A minibinder against a Weeksellaceae glyoxalase-family protein

The surface covered by this binder was made largely of loops, flanking a patch of exposed strands. It offered leucine and proline side chains to pack against, acidic groups to pair with, and backbone available for hydrogen bonds. It belonged to a glyoxalase/fosfomycin resistance/dioxygenase domain-containing protein from Weeksellaceae.

Target sequence: MITDIIAKLPMRQKELTSDFYKKLGFTVFGNEFDHYLMLQKDDLQLHFFEFKNLVPDENYGQIYIRTTSIENLYNSFIENKVPIHSNGNLAEKPWGQKEFSILDPDNNLITFGETLN

Starting minibinder, 67 residues: NPYEELRKGNRPGSISQVGGTPHFVSRDKDGNVVYIEITEEQAAEYEKLDPAEAAKIAAELLAELEQ

Computed backbone of the complex, before any changes:
Amino acid sequence: MITDIIAKLPMRQKELTSDFYKKLGFTVFGNEFDHYLMLQKDDLQLHFFEFKNLVPDENYGQIYIRTTSIENLYNSFIENKVPIHSNGNLAEKPWGQKEFSILDPDNNLITFGETLN
Amino acid sequence: NPYEELRKGNRPGSISQVGGTPHFVSRDKDGNVVYIEITEEQAAEYEKLDPAEAAKIAAELLAELEQ
Repeated sequence: MITDIIAKLPMRQKELTSDFYKKLGFTVFGNEFDHYLMLQKDDLQLHFFEFKNLVPDENYGQIYIRTTSIENLYNSFIENKVPIHSNGNLAEKPWGQKEFSILDPDNNLITFGETLN
Repeated sequence: NPYEELRKGNRPGSISQVGGTPHFVSRDKDGNVVYIEITEEQAAEYEKLDPAEAAKIAAELLAELEQ
């Protein structure tokens, strides 16, 4: 029986990544490591490995996060000053999801979605 | 790929909303993204520029702020 799946995304600077994801409501957990970061929010974990020479424009790191109250989440990101590119604004998509997207400091793409009813 | 254009959102000369106000995207000497607050009028003007010209203006605005 598999119990979890956890994304591992690249980061260039641990402090920048930690500061960004704290604005999303993640917290650092576990032991502190210089080259690895472990974050949690609710029952979710998200991990980062150090890649100092990463070129952000070449980074294809991405995850999809489902939510049950996407409007509230979007508004909380606005209130917490999370940058949202105009192409990533909250919108209904032709594939039956309401979505918005953000980019972290290393160009990892984080998309949040809720099924339309 | 419907997500390909989203990945370009942190390129210099792009526009993002931060706290409900428009910001111009630039990068510092270390390649870190910097968000520069602009007016709605500036945002409307800058959206009409080609990407290279928008990136130049973003770099110039950042240089002015760092003085």

All structures and outcomes here were computed from models of the complex, and none was measured. Each design was made from, and compared with, the parent sequence, meaning the best one found up to that point.

The first design was Y3K+R7H+S16T. In the binder's first helix, Tyr3 had hydrogen-bonded to target Glu99 and rested on Leu109, while Arg7 had lain against target Tyr60 and bonded to Asp57, Asn59 and Asn107. Binder Ser16, in the first strand, had only grazed target Ile84 and His85. Predicted binding was far weaker, and the binder could not be placed reliably. Disturbing two well-connected helix residues may have been responsible, but the three effects could not be separated.

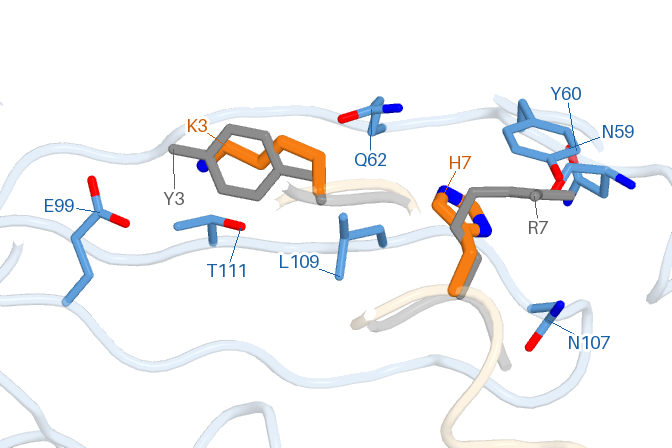
R7H and Y3K near target Asn59, Tyr60, Glu99 and Leu109, with old side chains in gray, new ones in orange and target residues in blue. Only one of the repeated predictions is pictured each time, with dashes for its possible hydrogen bonds; only those that persist from model to model count as bonds in the text.

S16A removed the hydroxyl from that same binder serine at the fringe of target Ile84 and His85. The replacement was predicted to be advantageous, and this design became the parent sequence. Ala16 packed against target His85, which gained hydrogen bonds from binder Gly9 and Asn10, and binder Ile15 paired its backbone with target Ser86. Binder Tyr3, Asn10 and Arg11 lost polar links to target Glu99, Asp104 and Asp57, respectively. A small nonpolar side chain probably let the strand settle closer to the target loop.

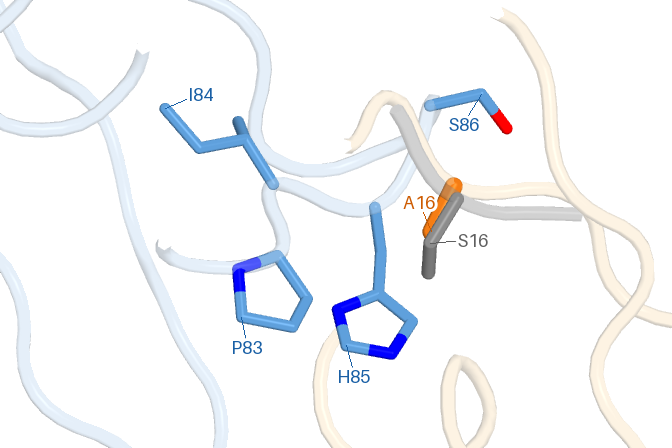
S16A beside target Pro83, Ile84, His85 and Ser86.

L6F+R7K+Y35K altered the first helix and the third strand. Binder Leu6 had sat against target Asn87 and Leu109, Arg7 had made its bonds around target Asn59, and Tyr35 had covered target Pro83 and His85, hydrogen-bonding to the histidine. The combination was expected to hurt badly. No dependable arrangement of the complex emerged, so the loss could not be traced to any one contact.

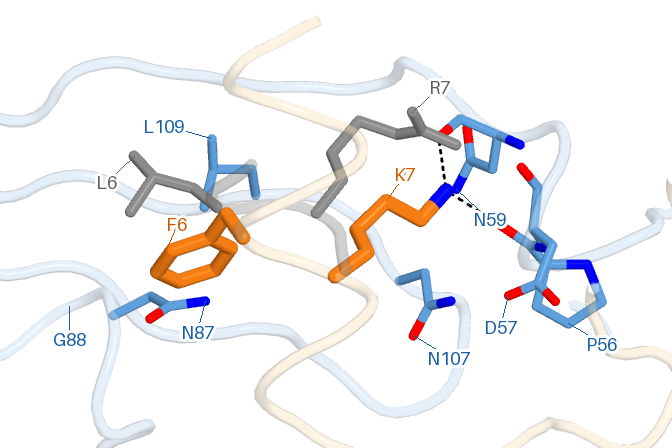
R7K and L6F with target Asp57, Asn59, Asn87 and Leu109.

L6I moved the branch point of the binder leucine that lay on target Asn87 and Leu109. It was predicted to be tolerated, with no clear gain, and the parent sequence kept leucine. Ile6 retained both partners and also reached target Gly88 and Ser101. Elsewhere the contacts shifted both ways: binder Tyr3 regained its bond to target Glu99, for example, while binder Glu5 lost one to target Asn87. Either aliphatic shape seemed adequate for covering this patch.

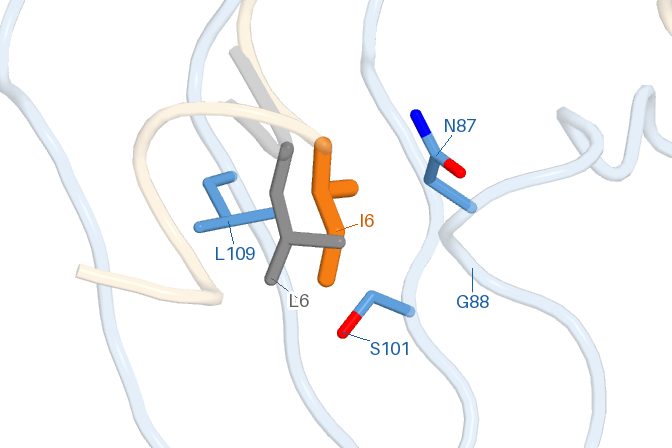
L6I among target Asn87, Gly88, Ser101 and Leu109.

In the first strand, V18Q replaced a valine that had nestled against target Lys81 and Pro83. Predicted binding was weaker, so valine stayed. Gln18 touched the same two residues, and the contacts alone did not explain the decline. One plausible reading was that a proline ring and the hydrocarbon stem of a lysine suited a compact nonpolar partner better than a flexible amide.

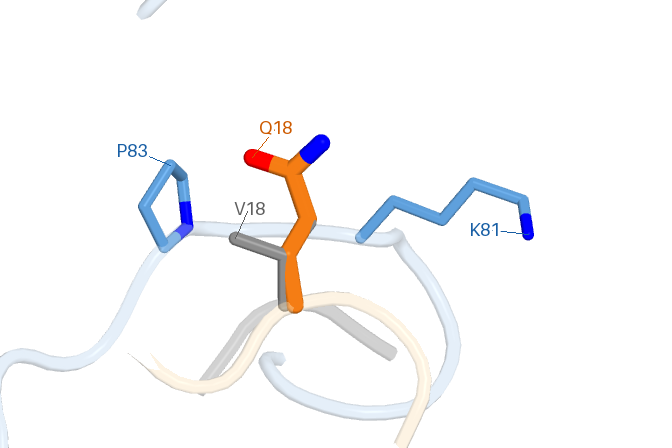
V18Q next to target Lys81 and Pro83.

Y3L exchanged the binder tyrosine, which in this parent sequence leaned on target Leu109, for a smaller aliphatic residue. Predicted binding was essentially unchanged, and the replacement was not kept. Leu3 only brushed target Gln62 and Leu109. Binder Arg7 gained a hydrogen bond to target Tyr60, while binder Ile15 and Tyr35 lost theirs to target Ser86 and His85. The aromatic ring at position 3 therefore appeared dispensable.

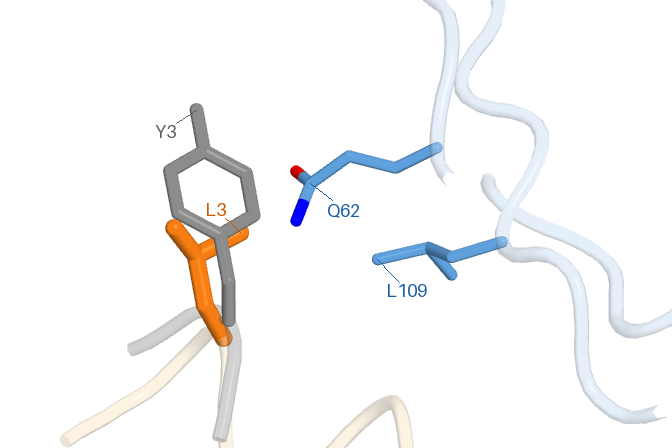
Y3L with target Gln62 and Leu109.

G31N added a side chain in the binder's third strand, where glycine had made only glancing contact with target Arg12. This was expected to help, and it joined S16A in the parent sequence. Asn31 packed against target Pro56, and its backbone hydrogen-bonded to target Arg12. In the helix, binder Tyr3 bonded to target Glu99 again and binder Arg7 reached target Leu109. The asparagine may have both filled unused space and steadied a backbone that glycine had left flexible.

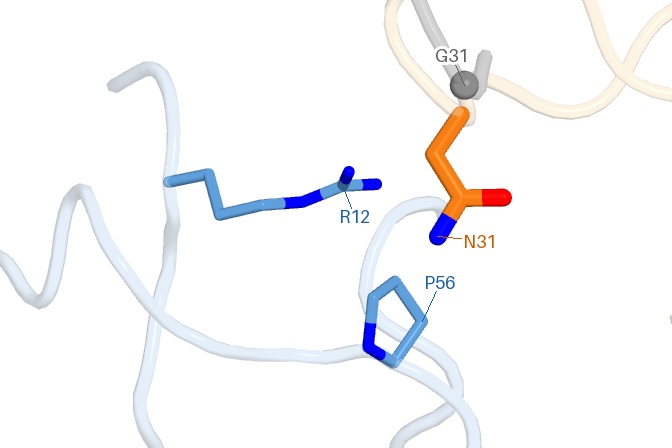
G31N beside target Arg12 and Pro56.

Next came R11Y+V18A+R27F. Binder Arg11, in a loop, had been marginally in touch with target Asp57, and binder Arg27, in the second strand, had formed a salt bridge with it. Binder Val18 had covered target Lys81 and Pro83. The design was predicted to be severely damaging and gave no trustworthy binding geometry. Removing two positive charges near an aspartate was one possible cause, and trimming the valine was another.

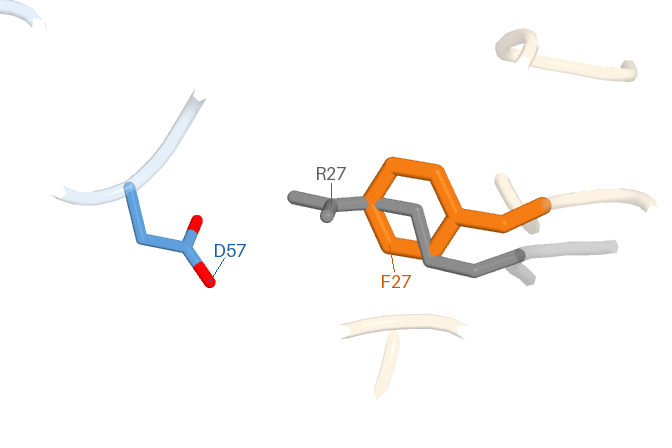
R27F near target Asp57, with the variant laid onto the pose of the parent sequence.

Y3V+E5L+R27E changed binder Tyr3, then in contact with target Glu99 and Leu109, binder Glu5, whose backbone bonded to target Asn87, and binder Arg27, the partner of target Asp57. Predicted binding fell sharply, and the binder's position became uncertain. A glutamate at position 27 would be expected to repel that aspartate, although the helix replacements could also have contributed.

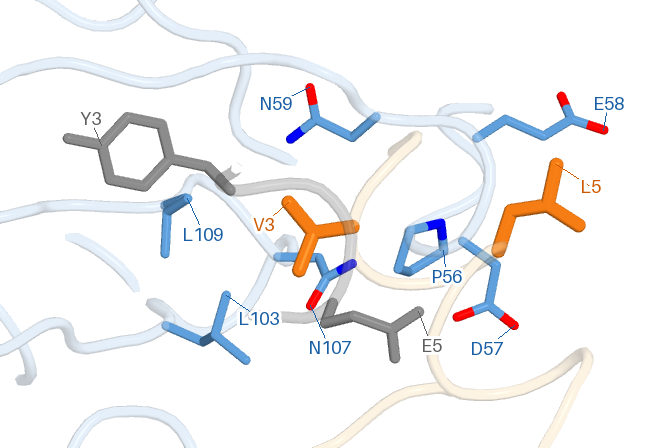
Y3V and E5L superimposed on the pose of the parent sequence, with target Asp57, Asn59, Leu103 and Leu109.

L6F+R11I+G20K replaced the binder leucine on target Asn87 and Leu109, together with two loop residues, Arg11 and Gly20, which had skimmed target Asp57 and Ile78, respectively. Heavy damage to binding was predicted, with no credible model of the complex. Both designs containing Phe6 had fared poorly, suggesting that the ring might be too bulky there, but it was never tested alone.

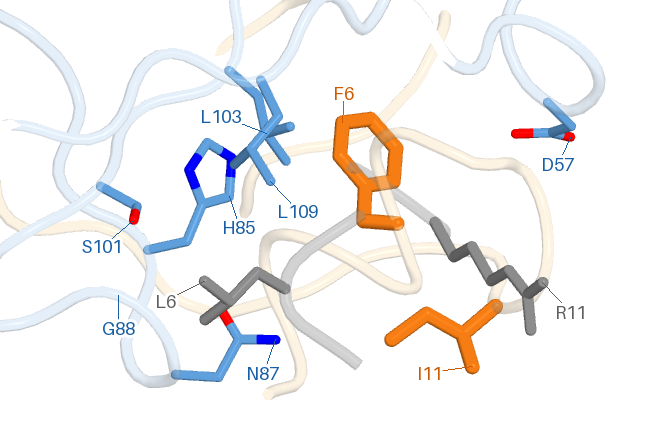
L6F and R11I overlaid on the pose of the parent sequence, with target Asp57, Asn87, Leu103 and Leu109.

R7Q took the charge from binder Arg7, which had bonded to the backbone of target Asn59, lain across Tyr60 and Leu109, and used its own backbone to bond to Asn107. The replacement was predicted to be tolerated without improving matters, so arginine remained. Gln7 preserved those contacts and added hydrogen bonds to target Gln62 and the backbones of Gly61 and Asn107. Positive charge was apparently unnecessary here, and extra hydrogen bonds did not automatically make a better design.

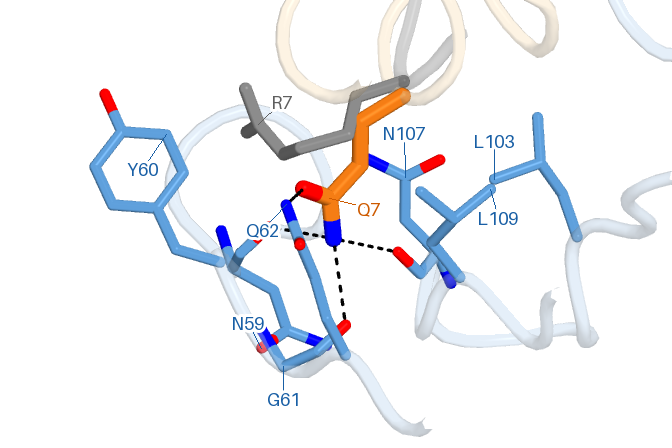
R7Q among target Asn59, Tyr60, Gly61, Gln62 and Asn107.

F24L+V33P+E47A involved the binder's second strand, third strand and second helix, at positions that had no consistent contact with the target. Predicted binding was stronger, and all three replacements entered the parent sequence. Pro33 now rested on target Pro105, while binder Leu24 and Ala47 still lacked steady partners. Binder Asn10 gained packing with target His85 as Gly9 lost its bond there, and the backbone of binder Asp30 bonded to target Arg12. Proline may have supplied both nonpolar contact and rigidity, but the credit belonged to the set.

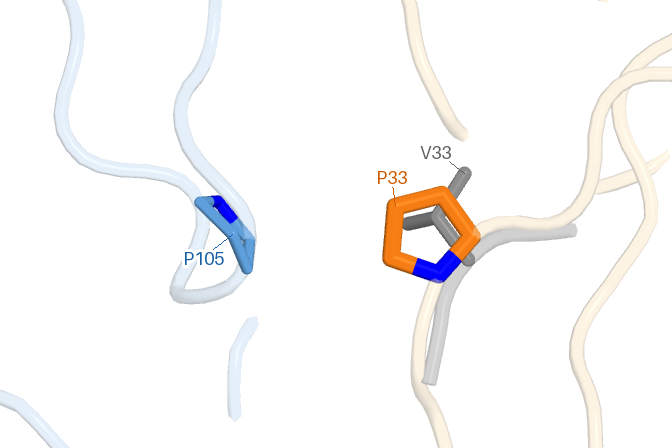
V33P beside target Pro105.

In Q17M+V18F+P33I, the outgoing binder residues were Gln17, backbone-paired with target Ile84, Val18, on target Lys81 and Pro83, and Pro33, on target Pro105. The trio was expected to hurt greatly. Met17 and Phe18 kept their predecessors' partners, but Ile33 scarcely reached target Asp104 and Pro105. Binder Ile15 and Tyr35 lost hydrogen bonds to target Ser86 and His85, although binder Gly9 and Asn10 regained others. Extra bulk on the first strand, loss of the proline, or both may have worsened the fit.

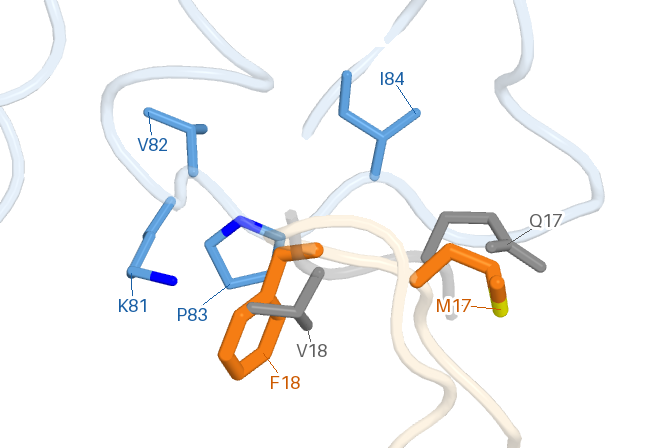
V18F and Q17M along target Lys81, Val82, Pro83 and Ile84.

Y35F removed the hydroxyl from the binder tyrosine that covered target Pro83 and His85 and hydrogen-bonded to the latter. The predicted effect was neutral, leaving the parent sequence as it was. Phe35 lost that bond but kept both packing contacts, and among other small shifts binder Glu4 bonded to target Tyr60. The ring probably mattered more than its hydroxyl.

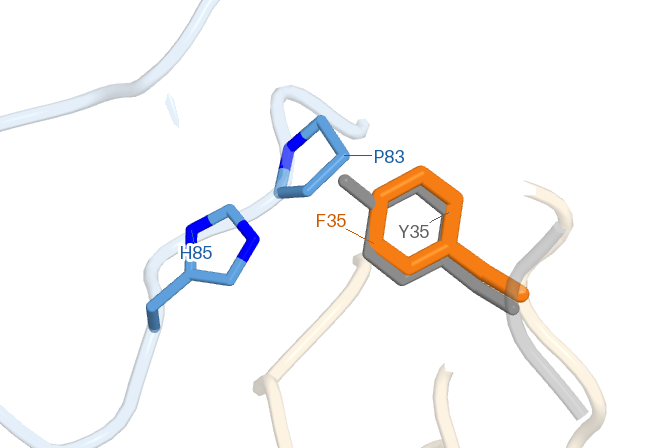
Y35F with target Pro83 and His85.

N10L+G20R+Y35A removed that ring from target Pro83 and His85 and changed two loop residues. Binder Asn10 had touched target His85 and Leu103 and bonded to Asn107, while binder Gly20 had lain just within reach of target Ile78. Binding was predicted to be much weaker, and the model offered no reliable placement. Lost aromatic packing, the missing amide and a large residue in place of glycine were all plausible contributors.

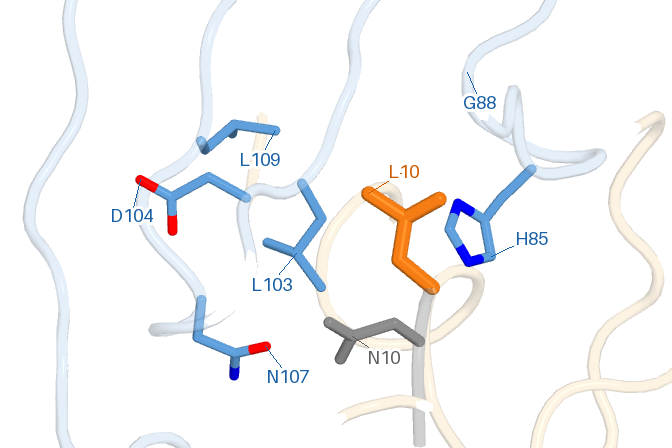
N10L near target His85, Leu103, Asp104 and Asn107.

G9S enlarged the glycine at the end of the binder's first helix, which had lightly touched target His85, Asn87 and Leu103. It was predicted to be damaging and was not carried forward. Ser9 packed against target Ser86, but binder Ile15 lost its backbone pairing with that residue. The backbones of binder Glu5 and Arg7 also lost bonds to target Asn87 and Asn107, while binder Leu6 and Arg7 found new contacts. Even a small side chain here seemed to shift how the helix and strand sat.

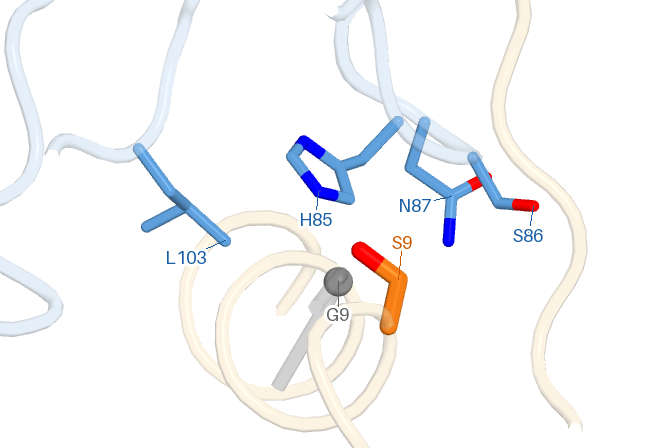
G9S beside target His85, Ser86, Asn87 and Leu103.

The best design overall was S16A+F24L+G31N+V33P+E47A. Its predicted binding was far stronger than that of the starting minibinder, and its interface was modelled with confidence.

Final sequence: NPYEELRKGNRPGSIAQVGGTPHLVSRDKDNNPVYIEITEEQAAEYAKLDPAEAAKIAAELLAELEQ

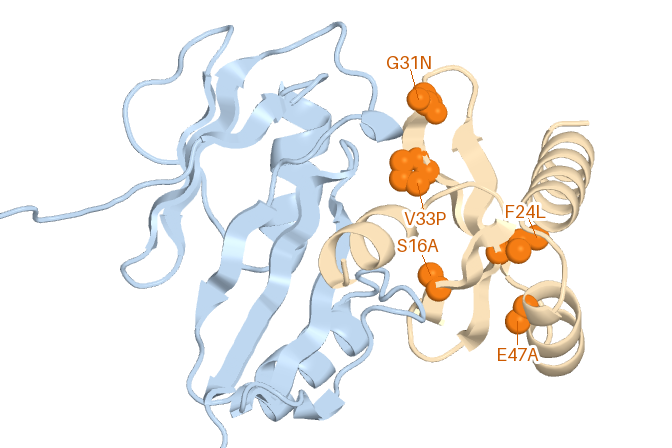
The whole final complex, with the target in pale blue, the binder in pale orange and the side chains that differ from the start as orange spheres.

Taken together, the predictions favored a close fit to the target loop from Lys81 to Asn87. Binder Ile15 and Gln17 paired with its backbone, supported by glycine at binder position 9, alanine at 16, a compact nonpolar valine at 18 and an aromatic ring at 35. Around target Tyr60 and Leu109, they favored leucine or isoleucine at binder position 6 and a long hydrogen-bond donor, arginine or glutamine, at 7, while position 3 accepted tyrosine or leucine. Asparagine at binder position 31 was preferred to glycine beside target Arg12 and Pro56. The best model also placed binder Asn10 against target His85, binder Arg11 and Arg27 against target Asp57, and binder Pro33 on target Pro105, although none of these was tested singly.

The predictions argued directly against serine at binder position 9 and glutamine at 18. With less certainty, because the evidence came from combined replacements, they also argued against phenylalanine at 6 or 18, removing the ring at 35, and removing or reversing the positive charge facing target Asp57.